Biochemist: Before we start, bear in mind that every structure and every verdict on binding here is computed; none of it comes from an experiment. The target is the N-terminal domain of G39P, a replicative helicase inhibitor from Bacillaceae.
Target sequence: MNKKEIYTLMVLIEAYYEKFQFDQYKLDSWHVVLRKYSFERAHENLLEFVAHSPNPPKISDLFNNSSGGRYIPRIYEIDMTAGED
Starting binder: QIFLKFKLEEEDEDDEEIPDEVLEEIQEILKMIFSTMRRTFRYFFRKIAASNTTTTPTTTTITPIRRLFRRMKRRLKRNYRKNLKFLRDLAKDK

Folding the sequences together gives this model.
């Protein structure tokens, strides 16, 4: 992933999780780790992650292929308020 | 029906000039963000439809997704203002 793709992911994560904050240092750090990874797969992993986690992902959570869980029912139940506010 | 007007509303006030090349890169980054947001909406909509197996999503399933989408738009607008400096630096960095 290039830095623009990393920025896109971080903005999306920040939109899901208000406690997620990033700066240039964090972006550069994630870029080093994720340079060879596909944006598409990282985005898919993020979507699976937000369906069932109230806390923002760590960088390893974007590699850790989630089991897929009950992602759709959690969107309903959470109404995204529990994780956002 | 995206945040395209959002770019037009952010007029320069008393700030530094942004070169055309940098402005074009910022616009590409914003296009990527909005495209990703639309894919996020489609992803959740599709997952709910697959879970139900039979029909299109009902009002009980769509309303939470629409609320999510409105919140994401509101937060992206706020994040853009906060991140304008990072956007310029990112557009210059090659």
């Amino acid at each position: 992933m290039n830095k623009k793709e990393i920025y896109t992911l971080m903005v999306l994560i920040e939109a899901y999780y208000e406690k997620f904050q990033f700066d240039q240092y964090k972006l550069d750090s994630w870029h080093v780790v994720l340079r060879k990874y596909s944006f598409e797969r990282a985005h898919e992993n993020l979507l699976e992650f937000v369906a069932h986690s109230p806390n923002p992902p760590k960088i390893s959570d974007l590699f850790n292929n989630s089991s897929g869980g009950r992602y759709i029912p959690r969107i309903y139940e959470i109404d995204m308020t529990a994780g956002e506010d | 029906q995206i945040f395209l007007k959002f770019k037009l509303e952010e007029e320069d006030e008393d700030d530094e000039e942004i070169p055309d090349e940098v402005l074009e890169e910022i616009q590409e980054i914003l296009k990527m963000i909005f495209s990703t947001m639309r894919r996020t909406f489609r992803y959740f909509f599709r997952k709910i439809a697959a879970s139900n197996t039979t029909t299109t999503p009902t009002t009980t399933t769509i309303t939470p997704i629409r609320r999510l989408f409105r919140r994401m738009k509101r937060r992206l607008k706020r994040n853009y203002r906060k991140n304008l400096k990072f956007l310029r630096d990112l557009a210059k960095d090659k």
Round one makes four substitutions in the binder: T36->G and K47->R on helix 2, L76->V and L90->V on helix 3. Is the variant predicted to be an improvement or a regression over the current lead, which is the starting design?

Structural biologist: An improvement, by the predictions, so all four carry forward. G36 has no side chain and loses T36's packing on target T8 and F39. V76 now packs on V11, while V90 keeps L90's contacts with K3, K4 and Y7. Presumably the smaller valines still fill their sites, but no single substitution can take the credit.

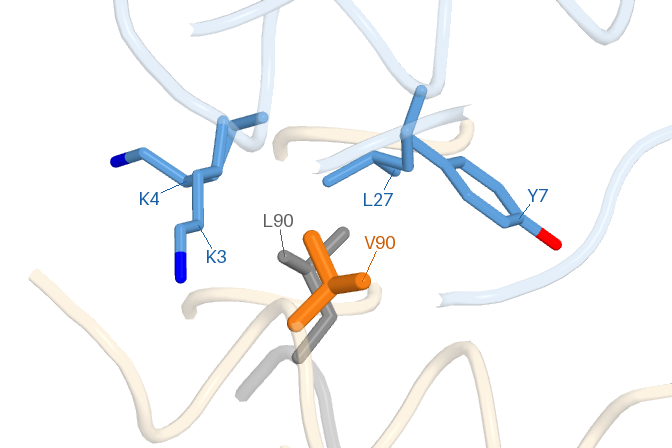
L90->V beside target residues K3, K4, Y7 and L27, with the old side chain in gray, the new one in orange and the target in blue. Only one of the repeated predictions is pictured each time, with dashes for its possible hydrogen bonds; the text follows the consensus of the predictions, so the two can differ.

Biochemist: Round two puts I29->E, F44->A and R47->D on helix 2, and F86->D on helix 3. Should we expect a downgrade from the current lead?

Structural biologist: Yes, a large one is predicted, and the lead stays put. The model can't place this variant reliably, so only the old contacts can be read. I29 packed on K4 and Y7, F44 on V50 and A51, and F86 on Y7, F22, D23, Q24 and L27. A likely reason is that three greasy contacts are lost at once, two of them to acids.

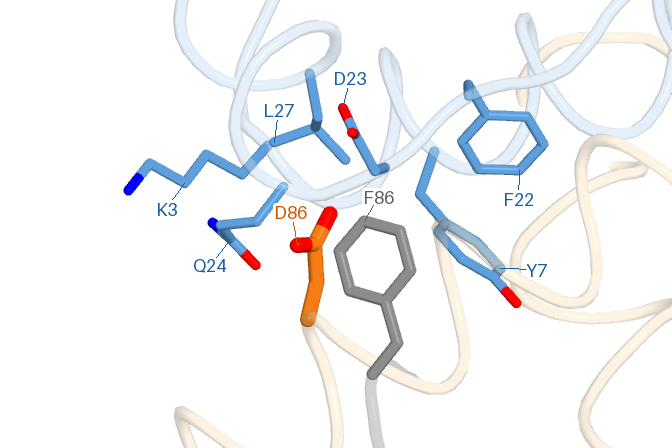
F86->D, laid onto the earlier design's pose, near target residues K3, Y7, F22, D23, Q24 and L27.

Biochemist: Round three pairs S51->R, at the end of helix 2, with F86->I on helix 3. I'm worried this might wreck binding. Should I be?

Structural biologist: No, it is predicted to enhance it, and both substitutions join the lead. S51 had no steady contact, whereas R51 packs on target I72. I86 still packs on Y7, F22 and D23, though it gives up Q24 and L27. Isoleucine probably works because it stays hydrophobic. Elsewhere, R78 gains a salt bridge with E18, so the benefit can't be pinned on one change.

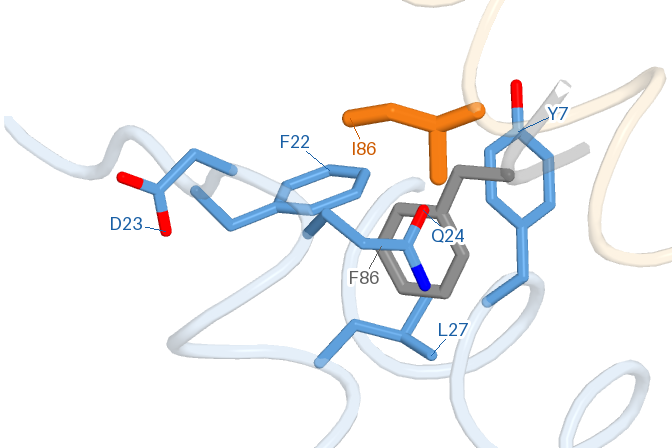
F86->I beside target residues Y7, F22, D23, Q24 and L27.

Biochemist: Round four keeps the charges but changes the side chains on helix 3: K82->R and D93->E. Improvement or regression?

Structural biologist: Neither; it is predicted to perform on par, and the lead is unchanged. R82 keeps K82's salt bridge with target E14 and adds packing on Q21. E93 sits near K3 and K4 but loses D93's salt bridge with K3. The gain and the loss may roughly cancel.

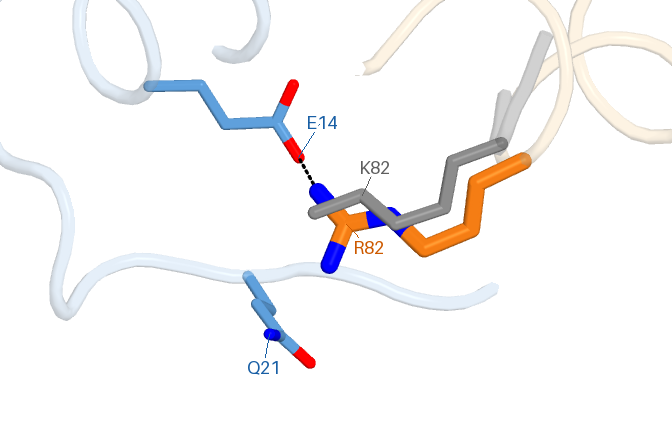
K82->R beside target residues E14 and Q21.

Biochemist: Round five changes M37->W, R39->Q and R51->M on helix 2, plus N83->D on helix 3. Would you call it a downgrade?

Structural biologist: Yes, and a severe one by the predictions, so the lead stands. The variant's own pose is too uncertain to interpret. In the lead, R39 forms a salt bridge with E40 and packs on H43 and L47, while N83 hydrogen-bonds to E14. Q39 has no charge to offer E40, and D83 would put an acid beside E14, which plausibly hurts.

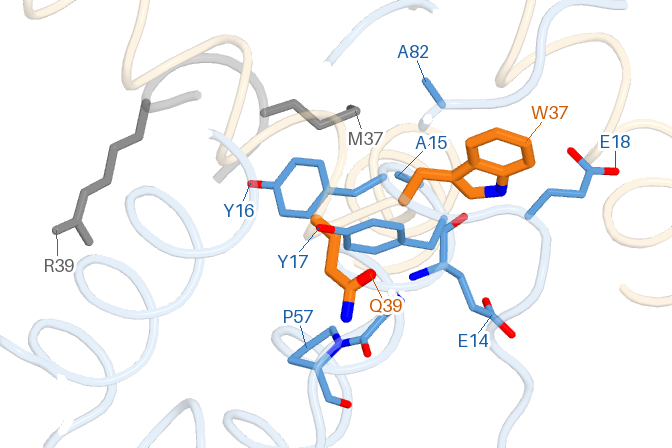
R39->Q and M37->W, laid onto the earlier design's pose, with target residues E14 to E18, N55 to P57 and A82.

Biochemist: Round six has R47->V on helix 2, with T60->K, R71->W and M72->E on helix 3. I'm worried about binding here. Should I be?

Structural biologist: Yes, it is predicted to worsen, though not to collapse, and the lead holds. V47 packs on I72 but loses R47's hydrogen bond to the backbone of Y71. W71 packs on Y16 in place of R71's salt bridge with D79. E72 keeps Y16 but loses A15, and K60 touches nothing steadily. Losing the positive charge opposite D79 may be part of the cost.

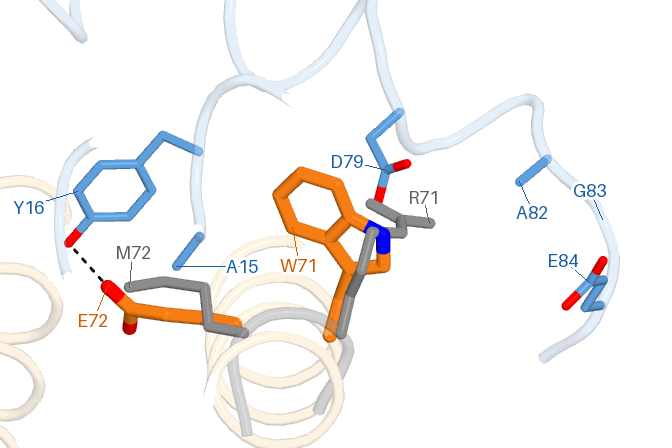
R71->W and M72->E near target residues A15, Y16, D79, A82, G83 and E84.

Biochemist: Round seven tries Y43->K and F44->Y on helix 2, with R71->E and R74->K on helix 3. Improvement or regression?

Structural biologist: A regression, according to the predictions, so none of these is kept. K43 still packs on L47 and even gains a salt bridge with E48. Y44 holds V50 and A51 but loses I78. E71 gives up the salt bridge with D79 and lies near E84, where like charges would be expected to repel. R74 had no steady contact, and K74 has none either.

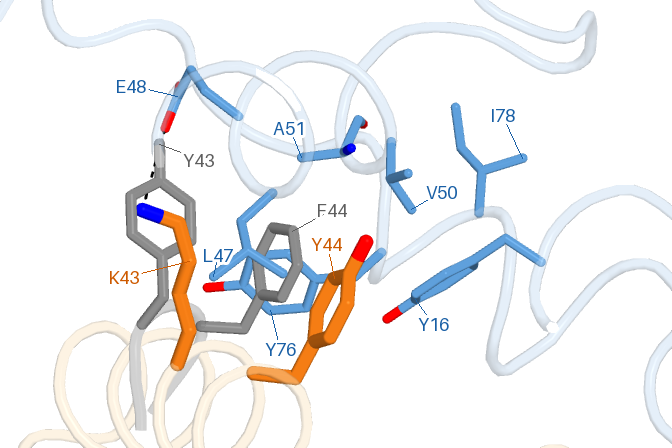
F44->Y and Y43->K beside target residues Y16, L47, E48, V50, A51, Y76 and I78.

Biochemist: Round eight combines Y43->F on helix 2, N79->A and D89->N on helix 3, and K94->N at the tail. Should this count as a downgrade?

Structural biologist: No, an upgrade is predicted, and all four substitutions enter the lead. F43 packs on L47 and now E48. A79 trades N79's hydrogen bond with E14 for packing on V11 and E14. N89 hydrogen-bonds to Q24, and N94 packs on K4. One plausible factor is that N89 removes a negative charge close to D23, but the four can't be separated.

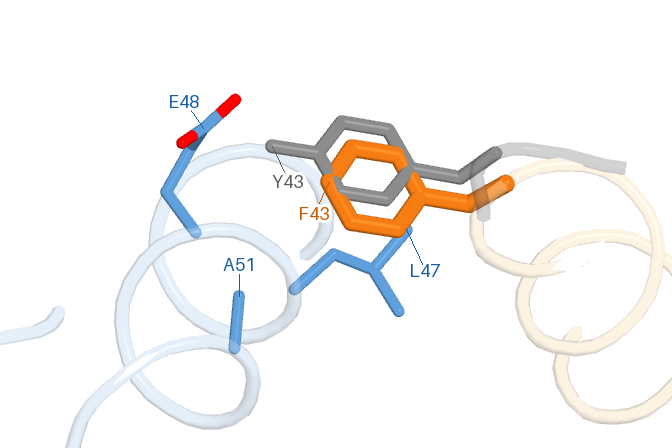
Y43->F beside target residues L47, E48 and A51.

Biochemist: Round nine changes two neighbors on helix 3, N83->T and L84->F. I'm worried it might wreck binding. Should I be?

Structural biologist: Yes, binding is predicted to worsen greatly, and the lead remains. No dependable pose comes back. N83 has been packing on Y7 and F22, hydrogen-bonding to E14, and bonding to Y7 through its backbone; L84 only grazes Y7. Threonine is shorter than asparagine and may not reach the same partners, though the bulkier F84 could share the blame.

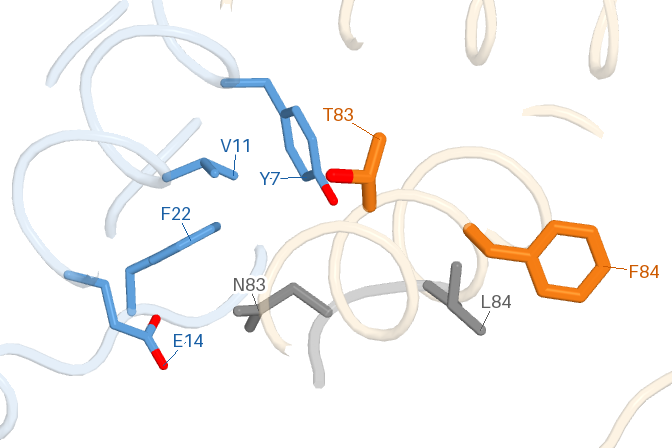
N83->T and L84->F, laid onto the earlier design's pose, near target residues Y7, V11, E14 and F22.

Biochemist: Round ten has F43->D and R51->A on helix 2, and R78->E and N83->M on helix 3. Improvement or regression?

Structural biologist: A regression, and a large one by the predictions; the lead is untouched. Again the variant has no trustworthy placement. F43 packed on L47 and E48, and R78 held a salt bridge with E18. Both now become acids facing acids, so repulsion is a reasonable suspect. M83 also can't replace N83's side-chain hydrogen bond to E14. R51 had no steady contact to lose.

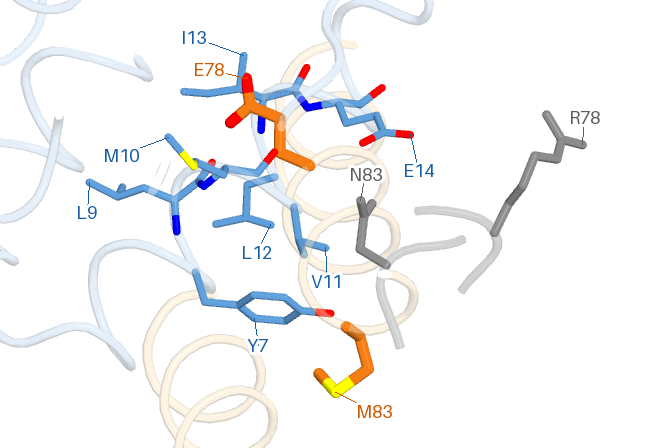
N83->M and R78->E, laid onto the earlier design's pose, near target residues Y7 and L9 to E14.

Biochemist: Round eleven takes T40->V on helix 2, and R71->T, Y80->F and N83->K on helix 3. A downgrade from the current lead?

Structural biologist: Yes, a plain one is predicted, and the lead is kept. V40 still packs on L47 but loses T40's hydrogen bond to Y16, which a valine side chain can't make. K83 gains a salt bridge with E14 and a hydrogen bond to Q21, yet loses Y7. F80 keeps Y7 but loses V11 and its backbone hydrogen bond to Y7. T71 only skims D79. The whole pose shifts, which blurs any single cause.

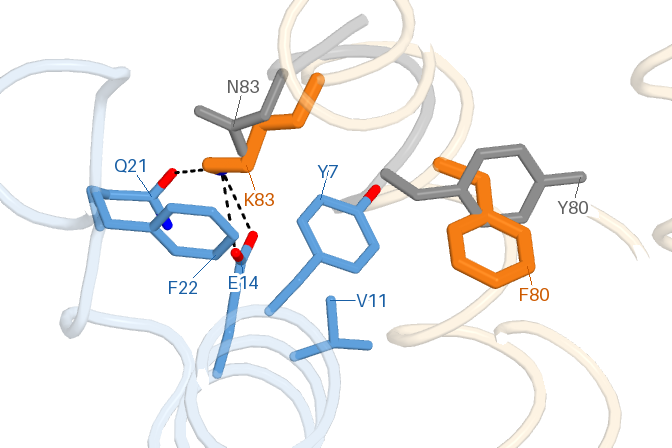
N83->K and Y80->F beside target residues Y7, V11, E14, Q21 and F22.

Biochemist: Round twelve changes I29->M and I33->M on helix 2, with R75->Y and A79->I on helix 3. Should I worry about binding?

Structural biologist: Yes, it is predicted to worsen greatly, and the lead stays. M29 moves from K4 and Y7 to T8, and M33 swaps Y7, T8 and V11 for L12. Y75 keeps A15 but loses E18 and the hydrogen bond to A15's backbone. I79 actually gains A15. The loss of R75's positive charge near E18 may contribute, within another shifted pose.

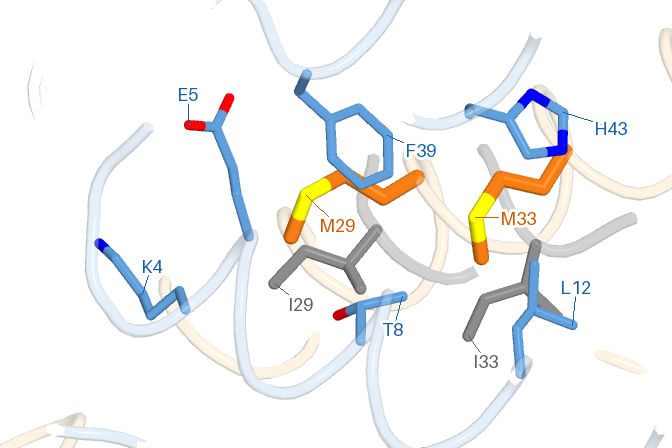
I33->M and I29->M, with the old binder laid onto the new pose, near target residues K4, E5, T8, L12, F39 and H43.

Biochemist: Round thirteen is a pair on helix 3, M72->L and N83->T. Improvement or regression?

Structural biologist: A regression, again predicted to be large, so the lead holds. The model offers no reliable pose. M72 had no steady target contact, while N83 touched Y7, F22 and E14. That makes N83->T the likelier culprit, as it also was a member of round nine's losing pair, but neither round tests it alone.

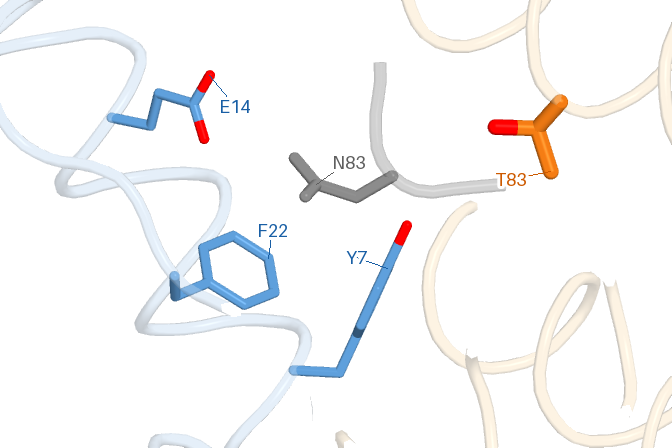
N83->T, laid onto the earlier design's pose, beside target residues Y7, E14 and F22.

Biochemist: Round fourteen puts I48->P on helix 2, and Y80->F, K82->R and N83->R on helix 3. Is it a downgrade?

Structural biologist: Yes, a severe one by prediction, and the lead survives. The local contacts don't explain it: R83 keeps Y7 and F22, forms a salt bridge with E14 and adds hydrogen bonds to Q21 and F22's backbone. R82 does lose K82's salt bridge with E14. P48 touches nothing, but proline tends to disrupt helices, which may matter more here, since the pose shifts.

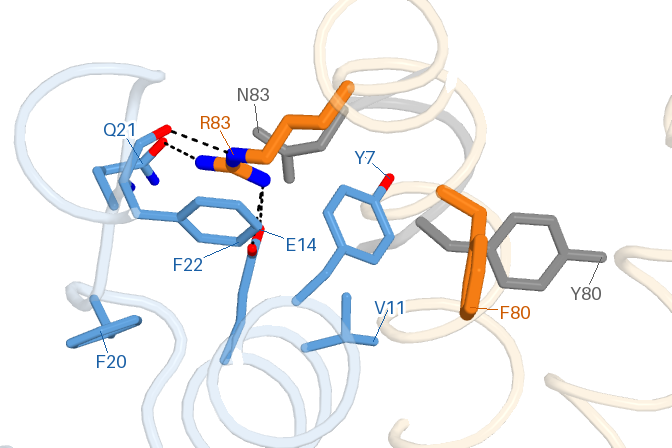
N83->R and Y80->F beside target residues Y7, V11, E14, F20, Q21 and F22.

Biochemist: Round fifteen has M32->L on helix 2, with L68->M, A79->G and L87->A on helix 3. I'm worried about this one. Should I be?

Structural biologist: Yes, a large loss of binding is predicted, and nothing is carried forward. The pose can't be trusted. M32 packed on K4 and E5, A79 on V11 and E14, and L87 on Y7; L68 had no steady contact. G79 and A87 both shrink hydrophobic side chains, so lost packing is a fair guess.

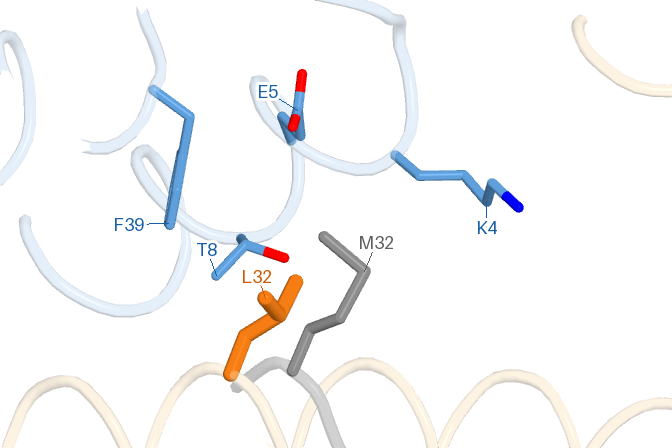
M32->L, laid onto the earlier design's pose, near target residues K4, E5, T8 and F39.

Biochemist: Round sixteen changes F43->Y and R51->K on helix 2, and L68->K and N83->S on helix 3. Improvement or regression?

Structural biologist: A regression, predicted to be plain rather than drastic. Y43 keeps L47 but loses E48. S83 still packs on Y7 and F22 and hydrogen-bonds to Y7, but its link to E14 is gone, perhaps because serine is shorter. Positions 51 and 68 make no steady contact before or after.

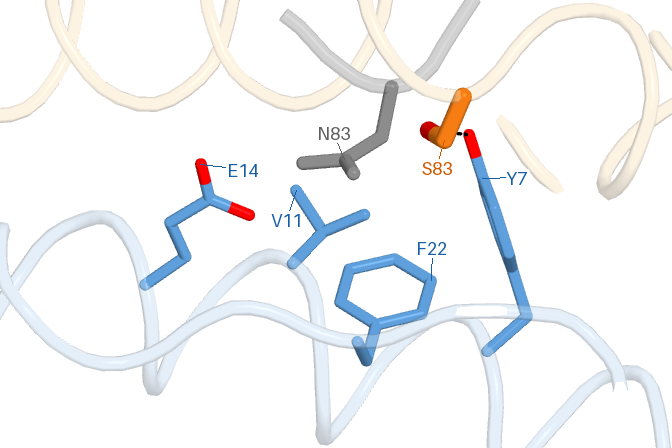
N83->S beside target residues Y7, V11, E14 and F22.

Biochemist: So which design finishes on top?

Structural biologist: The round eight lead, with the ten substitutions from rounds one, three and eight. It is predicted to be far better than the starting design.
Final binder: QIFLKFKLEEEDEDDEEIPDEVLEEIQEILKMIFSGMRRTFRFFFRRIAARNTTTTPTTTTITPIRRLFRRMKRRVKRAYRKNLKILRNVAKDN

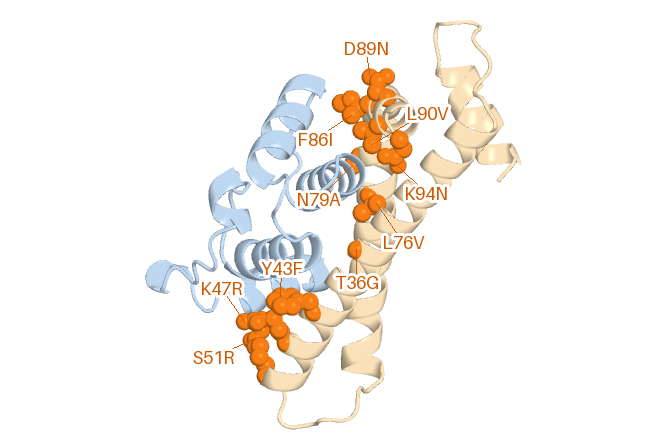
The whole final complex, with the target in pale blue, the binder in pale orange and the side chains that differ from the start as orange spheres.

Biochemist: What does this target want from a binder?

Structural biologist: The predictions favor two helices with distinct jobs. On helix 2, I29, M32 and I33 supply hydrophobic packing around K4, Y7, T8 and V11, F43 and F44 cover L47 and V50, and R39 pairs with E40. At 43, phenylalanine came in with a winning round, while tyrosine, lysine and aspartate all sat in losing ones.

On helix 3, R75, R78 and K82 face the acidic E14 and E18, so positive charge suits them; K82->R was neutral in one round. Position 86 wants a hydrophobic side chain against Y7 and F22, and isoleucine serves well. Near the tail, V90 packs on K3 and K4, and D93 pairs with K3.

N83 looks like the position to leave alone. Aspartate, threonine, methionine, lysine, arginine and serine all appeared in losing rounds, though never by themselves, and arginine lost despite rich contacts. Avoid acids facing E14, E18 or E48, and avoid trimming the hydrophobic residues that meet Y7. Because the substitutions came in groups, treat each of these lessons as a lead to test singly.